# Fitting a minibinder to a DUF6968 protein

A tryptophan, the largest of the amino acids, sits on a helix beside a run of strands in our target, a DUF6968 domain-containing protein from Polyangium. We approach this surface with a 66-residue minibinder. Every structure and shift in binding described here is a computational prediction rather than an observation.

Target sequence: MQEVIAERQLDFYSPRGRRPKKVIVRIGKAELDETGETWRAPIEILGPKVGQVFRSRASGVDSMQAVIGAIWLVPVLLRTLTNDTGGRLEFEGSADLGFYMEPHEAFKPPASAKE

Starting binder: MPDAYRLRFVYRPEGRPAPTMVFEPQVDPAGEESEEAARGFLESVAQLLVDLLGPDDTTYRIEPVN

Structure prediction before any mutation:
């Protein structure tokens, strides 16, 4: 990843483990792809094993959409990466990782409003 | 044998105050245990996105990348 624009450190707890391992999420600068028409924002997730790196990206019609998409994608990637382990992630001691990728009002409105 | 797999996930909400979004996570098989594991990971990502965003406004496919 050439330029990191955002980073967050998380604590990963395996089902047996008492000490957390680090997981680091990085989002990079959105750049135009080879066509000059699509923006791509790279994502890196490091850990929980030392030396383990997962790379992904989000695309958008402009750099803003690509970055927003990358932030939206992070919690999904984290959940997918941790689902098979039985482990869990914390940010600052909380299970709320703070990515806010569920636009509460747009996707989960009050029951009376949507149903 | 492809160099990677890519999920192309499109969220196109209608009648809701949310923008159209495209997500294209990519996984290299070299970083996974197998080609099947790489595609399975992307399918899991897609299913979580469908659960989050709703099936009516989402479409996706997983495709090889060379």

Each design changes the best binder so far, called the template, and is compared with it.

## 1. Serine 44 to asparagine

Binder Ser44 lies in the first helix; its contacts are unknown because the starting binder cannot be placed reliably. Honestly, the asparagine mutant looks like a wash in the prediction. Its placement is also uncertain, and serine stays.

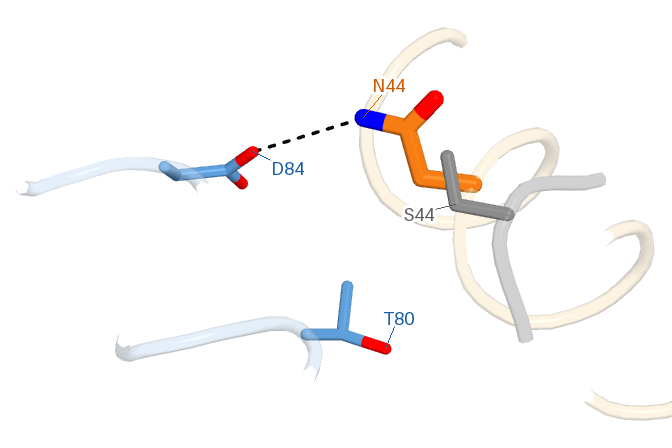
Serine 44 to asparagine, with the old side chain gray, the new one orange, and target Thr80 and Asp84 blue. Each close-up shows one of several predicted models, with close polar atoms joined by dashes; the text goes by what most predictions agree on, which may be fewer bonds.

## 2. Glutamine 26 to glutamate, leucine 48 to arginine

Neither Gln26, on the binder's second strand, nor Leu48, on its helix, has known contacts yet. Given both changes, the binder is predicted to bind better, and it becomes the template.

Glu26 forms a salt bridge with target Arg57. Arg48 lies against target Val76, Thr80 and the like-charged Arg79, hydrogen bonding to Thr80 and Asn83. These contacts may help settle the binder, though neither change can be credited alone.

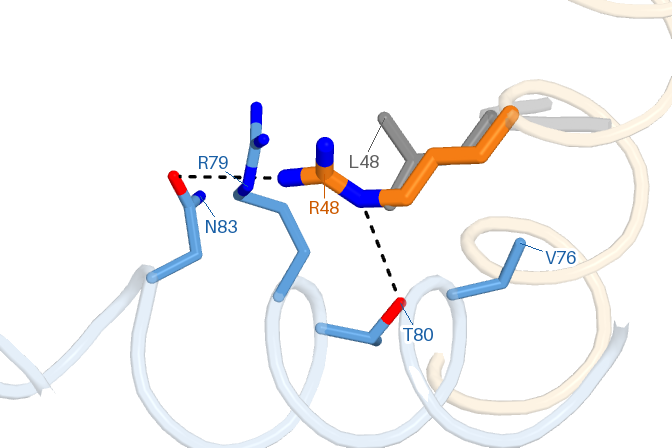
Leucine 48 to arginine, with target Val76, Arg79, Thr80 and Asn83.

## 3. Tyrosine 11 to valine, serine 44 to tyrosine

Tyr11, on the binder's first strand, rests against target Phe107, while Ser44 grazes target Thr80. The changed form is predicted to perform worse than the template and is dropped. It has no dependable placement, so lost aromatic packing and crowding at position 44 are only guesses.

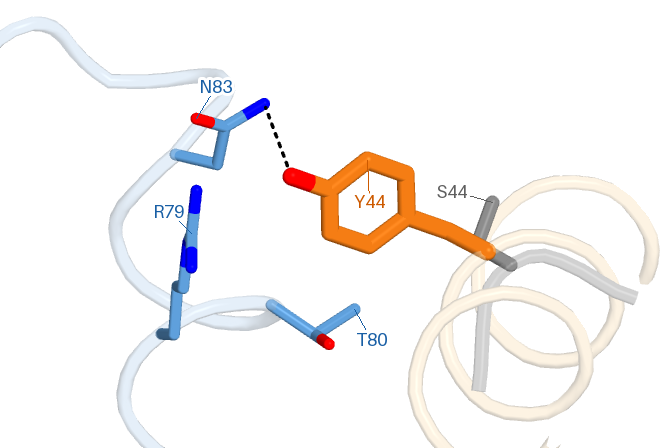
Serine 44 to tyrosine, with target Arg79, Thr80 and Asn83.

## 4. Glutamate 24 to leucine, aspartate 57 to asparagine

Glu24, on the binder's second strand, hydrogen bonds to target Ser59, and binder loop residue Asp57 brushes target Pro109. After these changes, the modelled interface is plausibly less stable, so neither is kept. Both remove a negative charge, but with the placement uncertain, the cause stays open.

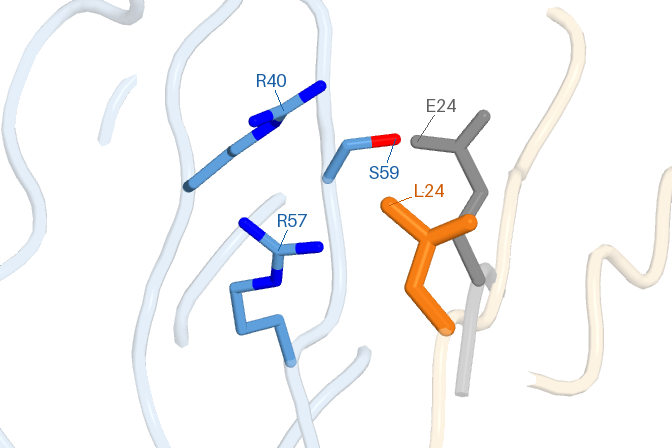
Glutamate 24 to leucine, with target Arg40, Arg57 and Ser59.

## 5. Arginine 6 to aspartate, glutamate 24 to tyrosine

Arg6, on the binder's first strand, sits near the like charge of target Arg57, while Glu24 bonds to target Ser59. From what the model says, this pair likely diminishes binding, and the template stands.

No reliable contacts emerge. Both designs replacing Glu24 fare worse, hinting that its carboxylate suits this spot, although each carries a second change.

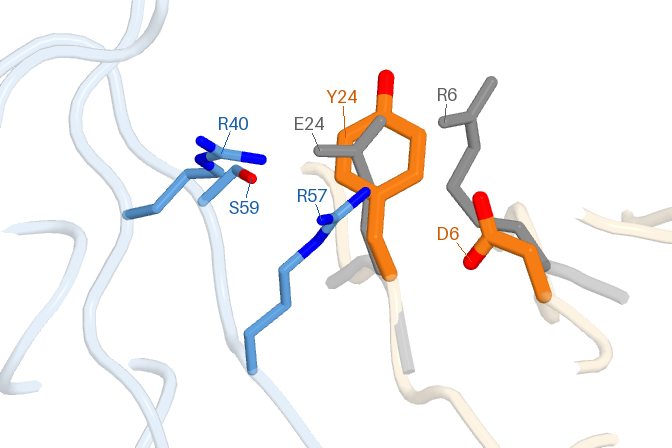
Glutamate 24 to tyrosine and arginine 6 to aspartate, with target Arg40, Arg57 and Ser59.

## 6. Proline 25 to valine

Pro25, on the binder's second strand, only skims target Ser56, Arg57 and Leu73. The valine mutant looks like an improvement in the prediction and is carried forward.

Val25 nestles against target Phe54 and Leu77, although binder Thr20 loses a backbone hydrogen bond to target Gln65. Valine is nonpolar and favors strands, so it probably suits both this greasy patch and the local backbone.

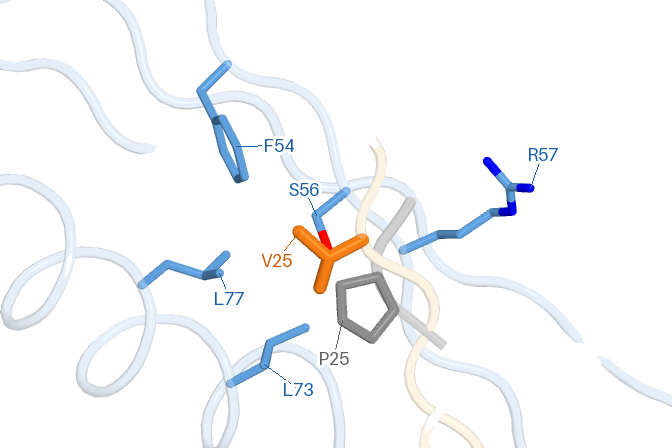
Proline 25 to valine, with target Phe54, Ser56, Arg57, Leu73 and Leu77.

## 7. Methionine 21 to asparagine, valine 25 to asparagine

Along that strand, Met21 contacts target Gln65 and Trp72, and Val25 meets target Phe54 and Leu77. Given these asparagines, the binder is expected to bind worse, so both are discarded.

Asn21 hardly reaches Gln65, and Asn25 hydrogen bonds to target Ser56. That bond apparently cannot repay the nonpolar packing lost across the pair.

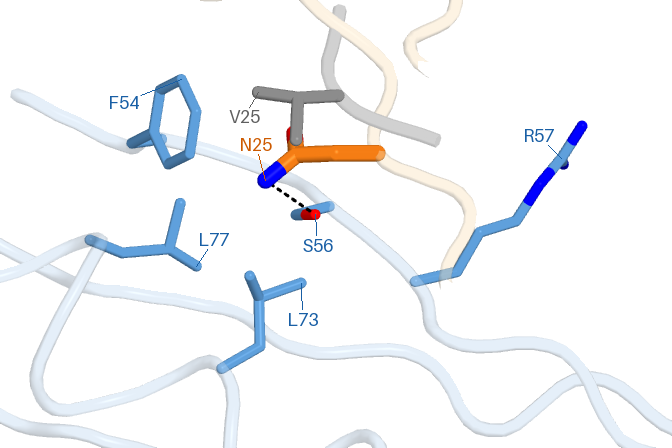
Valine 25 to asparagine, with target Phe54, Ser56 and Leu77.

## 8. Glutamate 32 to phenylalanine

Glu32 sits in a binder loop without any lasting target contact. The phenylalanine form is predicted to perform far better than the template and replaces it.

Phe32 leans on target Phe54. Binder Phe23 and Leu49 also gain contact with target Trp72, and binder Phe41 with target Asp84, while Glu26 loses its salt bridge. The benefit may reflect a wider reseating as well as the aromatic pairing.

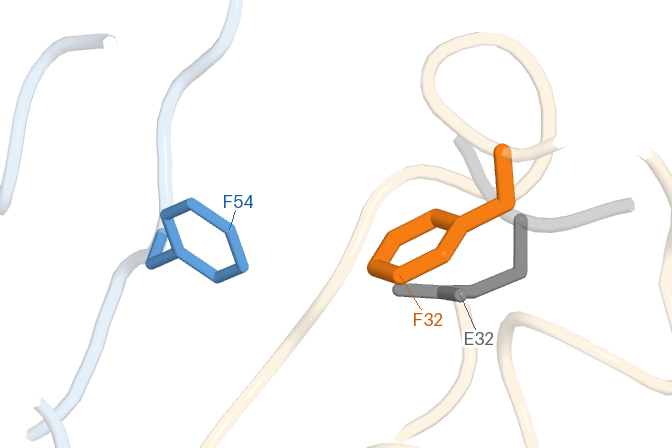
Glutamate 32 to phenylalanine, with target Phe54.

## 9. Phenylalanine 23 to glutamate

Phe23, on the binder's second strand, covers target Ala58, Gly69, Trp72 and Leu73. With glutamate, the computed interface is far less stable, so phenylalanine stays.

Glu23 retains only Ala58 and Leu73. Glycine's lack of a side chain leaves room for a ring, and burying a charge in this nonpolar hollow is probably costly.

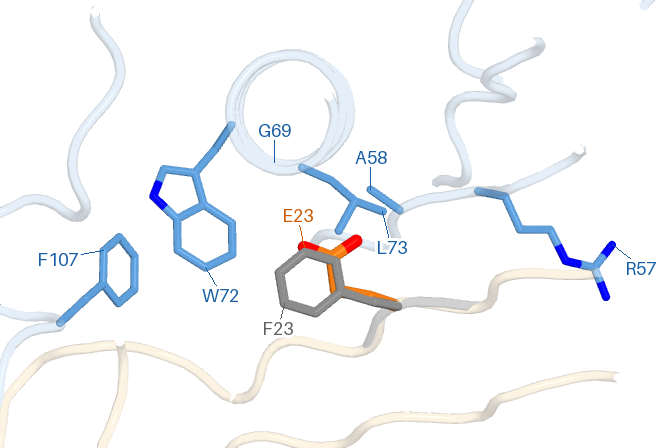
Phenylalanine 23 to glutamate, with target Ala58, Gly69, Trp72 and Leu73.

## 10. Serine 44 to glutamine, arginine 48 to leucine

On the binder's helix, Ser44 grazes target Thr80, while Arg48 hydrogen bonds to it and contacts target Val76 and Arg79. According to the model, the pair likely has little effect on binding, and neither is adopted.

Gln44 reaches Thr80 and hydrogen bonds to target Asn83. Leu48 covers Val76, Arg79 and Thr80, but binder Phe41 loses target Leu81. Gains and losses may cancel.

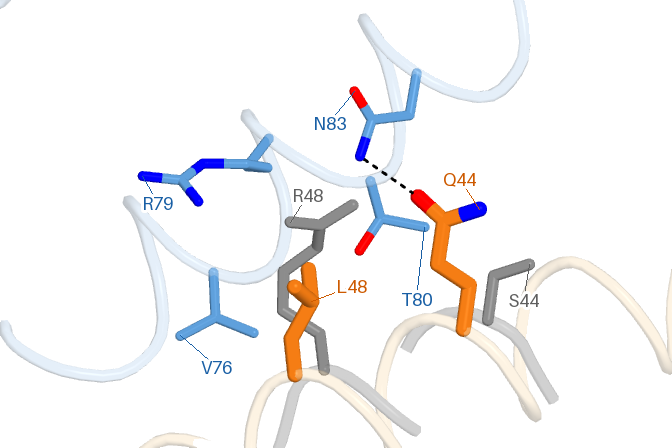
Arginine 48 to leucine and serine 44 to glutamine, with target Val76, Arg79, Thr80 and Asn83.

## 11. Tyrosine 11 to methionine

Binder Tyr11 rests on target Phe107. In the prediction, the methionine mutant looks like a wash, and tyrosine remains.

Met11 keeps that contact, suggesting a ring is not essential here. Binder Pro19 meanwhile shifts from target Gln65 to Val61.

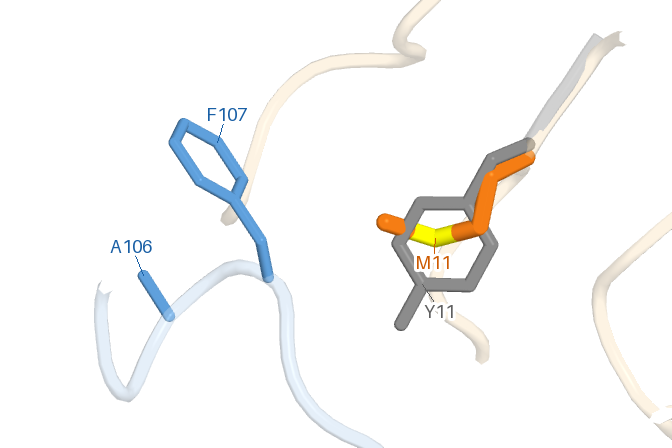
Tyrosine 11 to methionine, with target Ala106 and Phe107.

## 12. Arginine 48 to asparagine

Binder Arg48 lies along target Val76 and Arg79 and bonds to Thr80. Given asparagine, the binder is expected to bind about as well, so the template holds.

Asn48 keeps only the hydrogen bond, and contacts around target Trp72 reshuffle. Relief from Arg79's positive charge may offset the lost packing.

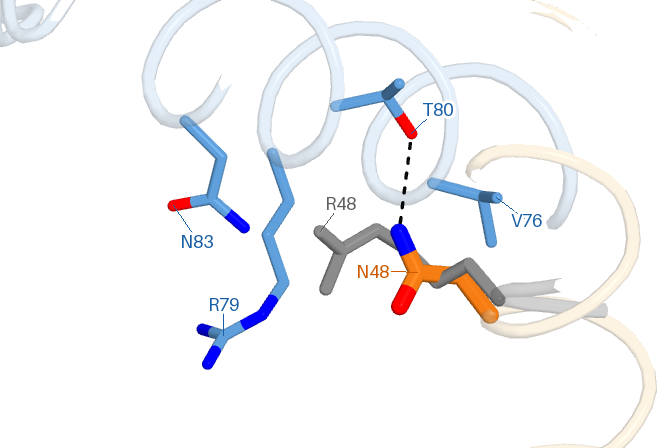
Arginine 48 to asparagine, with target Val76, Arg79, Thr80 and Asn83.

## 13. Alanine 18 to glycine, arginine 48 to leucine

Binder loop residue Ala18 touches target Ala106, and Arg48 engages target Val76, Arg79 and Thr80. This form is predicted to perform on a par with the template and is set aside.

Gly18 makes no persistent contact, while Leu48 keeps Val76 and Arg79. Neither the Ala106 contact nor the Thr80 hydrogen bond seems essential.

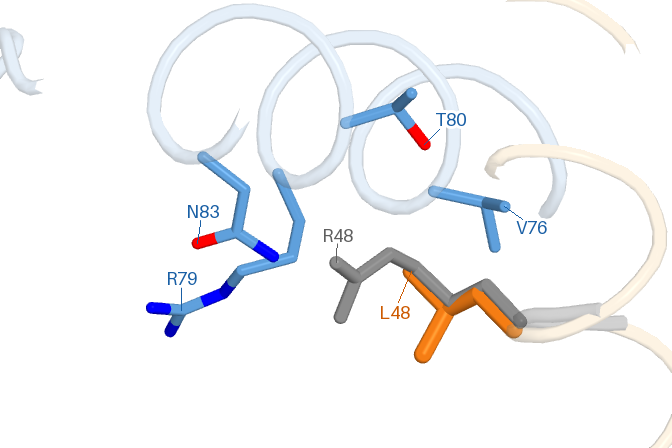
Arginine 48 to leucine, with target Val76, Arg79, Thr80 and Asn83.

## 14. Phenylalanine 41 to histidine

From the binder's helix, Phe41 presses against target Phe54, Thr80, Leu81 and Asp84. With histidine, the modelled interface is much less stable, and the change is rejected.

His41 hydrogen bonds to Asp84 but gives up the packing. This patch probably needs the larger, more hydrophobic ring.

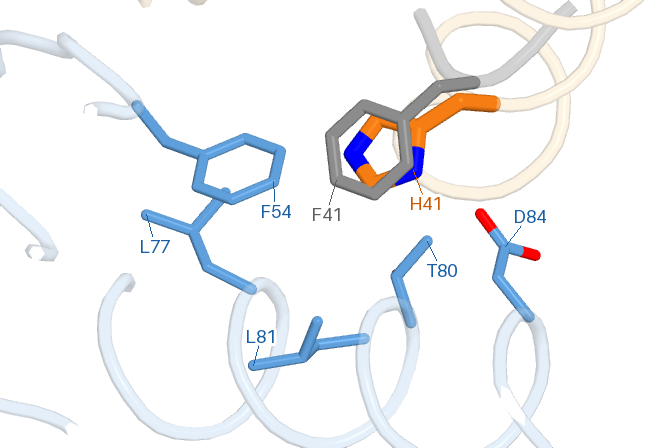
Phenylalanine 41 to histidine, with target Phe54, Leu77, Thr80, Leu81 and Asp84.

## 15. Proline 19 to glutamine, glycine 31 to aspartate

In the binder's loops, Pro19 rests on target Gln65, and Gly31 brushes target Lys49 and Gln52. From what the model says, the pair likely enhances binding, and both join the template.

Gln19 makes a backbone hydrogen bond to Gln65 and meets target Phe107; Asp31 merely skims Gln52. Binder Arg16 gains Phe107, and Met21 gains target Gly69 and Trp72. Binder Phe23 and Leu49 leave Trp72, and Phe41 leaves target Leu81. Removing proline may free the backbone to bond, but the changes are not tested separately.

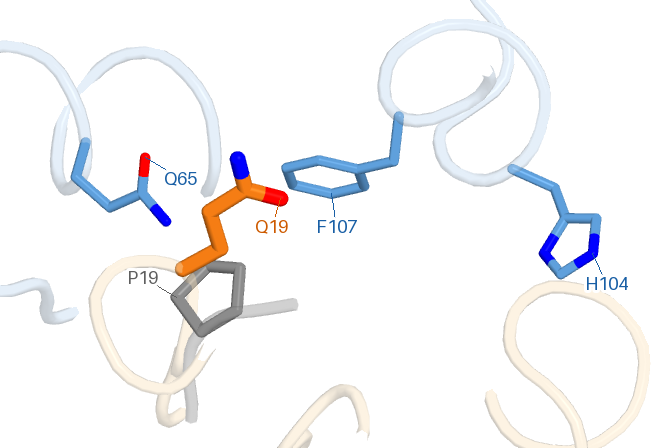
Proline 19 to glutamine, with target Gln65, His104 and Phe107.

## 16. Glutamine 19 to leucine

Binder Gln19 engages target Gln65 and Phe107. Honestly, the leucine mutant looks no different in predicted binding, so glutamine stays.

Leu19 preserves the backbone bond, while binder positions 11, 16 and 19 all lose Phe107. The backbone may matter more here than the side chain.

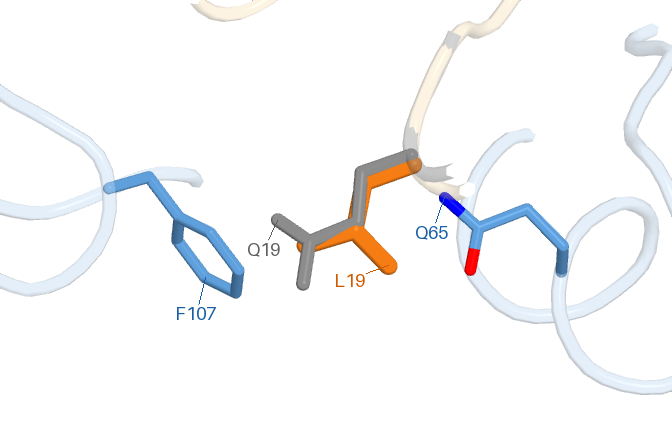
Glutamine 19 to leucine, with target Gln65 and Phe107.

## 17. Phenylalanine 23 to tyrosine, phenylalanine 32 to tyrosine

Binder Phe23 covers target Ala58, Gly69 and Leu73, while Phe32 now only grazes target Phe54 and Asp84. Given both tyrosines, the binder is predicted to bind much as before, and the phenylalanines stay.

Both rings keep their contacts, and Tyr23 adds target Trp72 as binder Met21 loses it, among other shifts. There is apparently room for the hydroxyls.

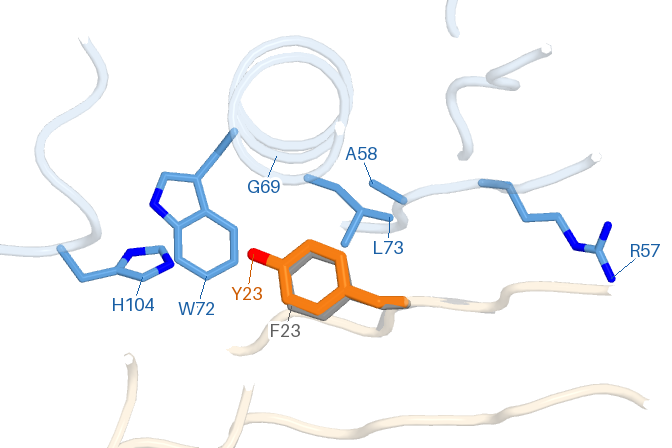
Phenylalanine 23 to tyrosine, with target Ala58, Gly69, Trp72 and Leu73.

## 18. Arginine 16 to phenylalanine

Binder loop residue Arg16 lies against target Phe107. The phenylalanine form is computed to perform about level with the template and is not kept.

Phe16 meets target Pro109 instead. Binder Tyr11 loses Phe107 and Gln19 loses its backbone bond, suggesting these contacts are replaceable.

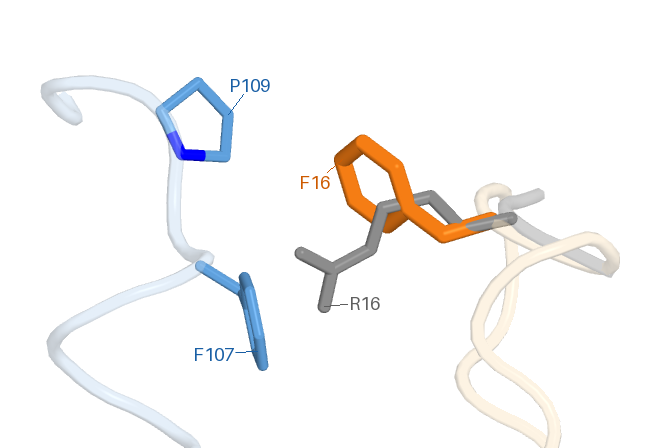
Arginine 16 to phenylalanine, with target Phe107 and Pro109.

## What this target wants

Design 15 is the best overall, predicted to bind far better than the start. It carries Gln19, Val25, Glu26, Asp31, Phe32 and Arg48.

Final binder: MPDAYRLRFVYRPEGRPAQTMVFEVEVDPADFESEEAARGFLESVAQRLVDLLGPDDTTYRIEPVN

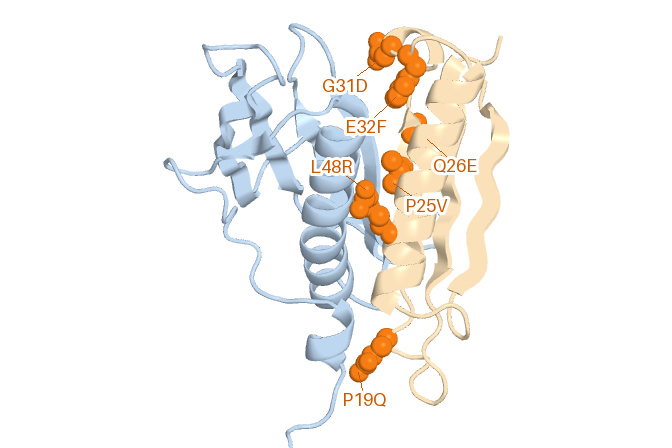
The final complex, with the target pale blue, the binder pale orange, and side chains that differ from the start as orange spheres.

The predictions favor a binder that pairs with the target's strand and covers the neighboring helix. In the confidently modelled final interface, binder Val22, Glu24 and Glu26 bond backbone to backbone with target Ser59, Arg57 and Arg55, and both glutamates form salt bridges with Arg57. Binder Met21 and Leu53 meet target Trp72, while binder Val45 and Leu49 extend the nonpolar cover.

The clearest preferences are for an aromatic ring at binder position 23, a hydrophobic ring at 41, a compact nonpolar residue such as valine at 25, and an aromatic rather than glutamate at 32. Acidic residues at 24 and 26 look useful, on less direct evidence, and positions 11, 16, 19 and 48 tolerate some variety. Above all, the predictions favor keeping charge away from position 23 and avoiding trades of nonpolar packing for a hydrogen bond near target Phe54.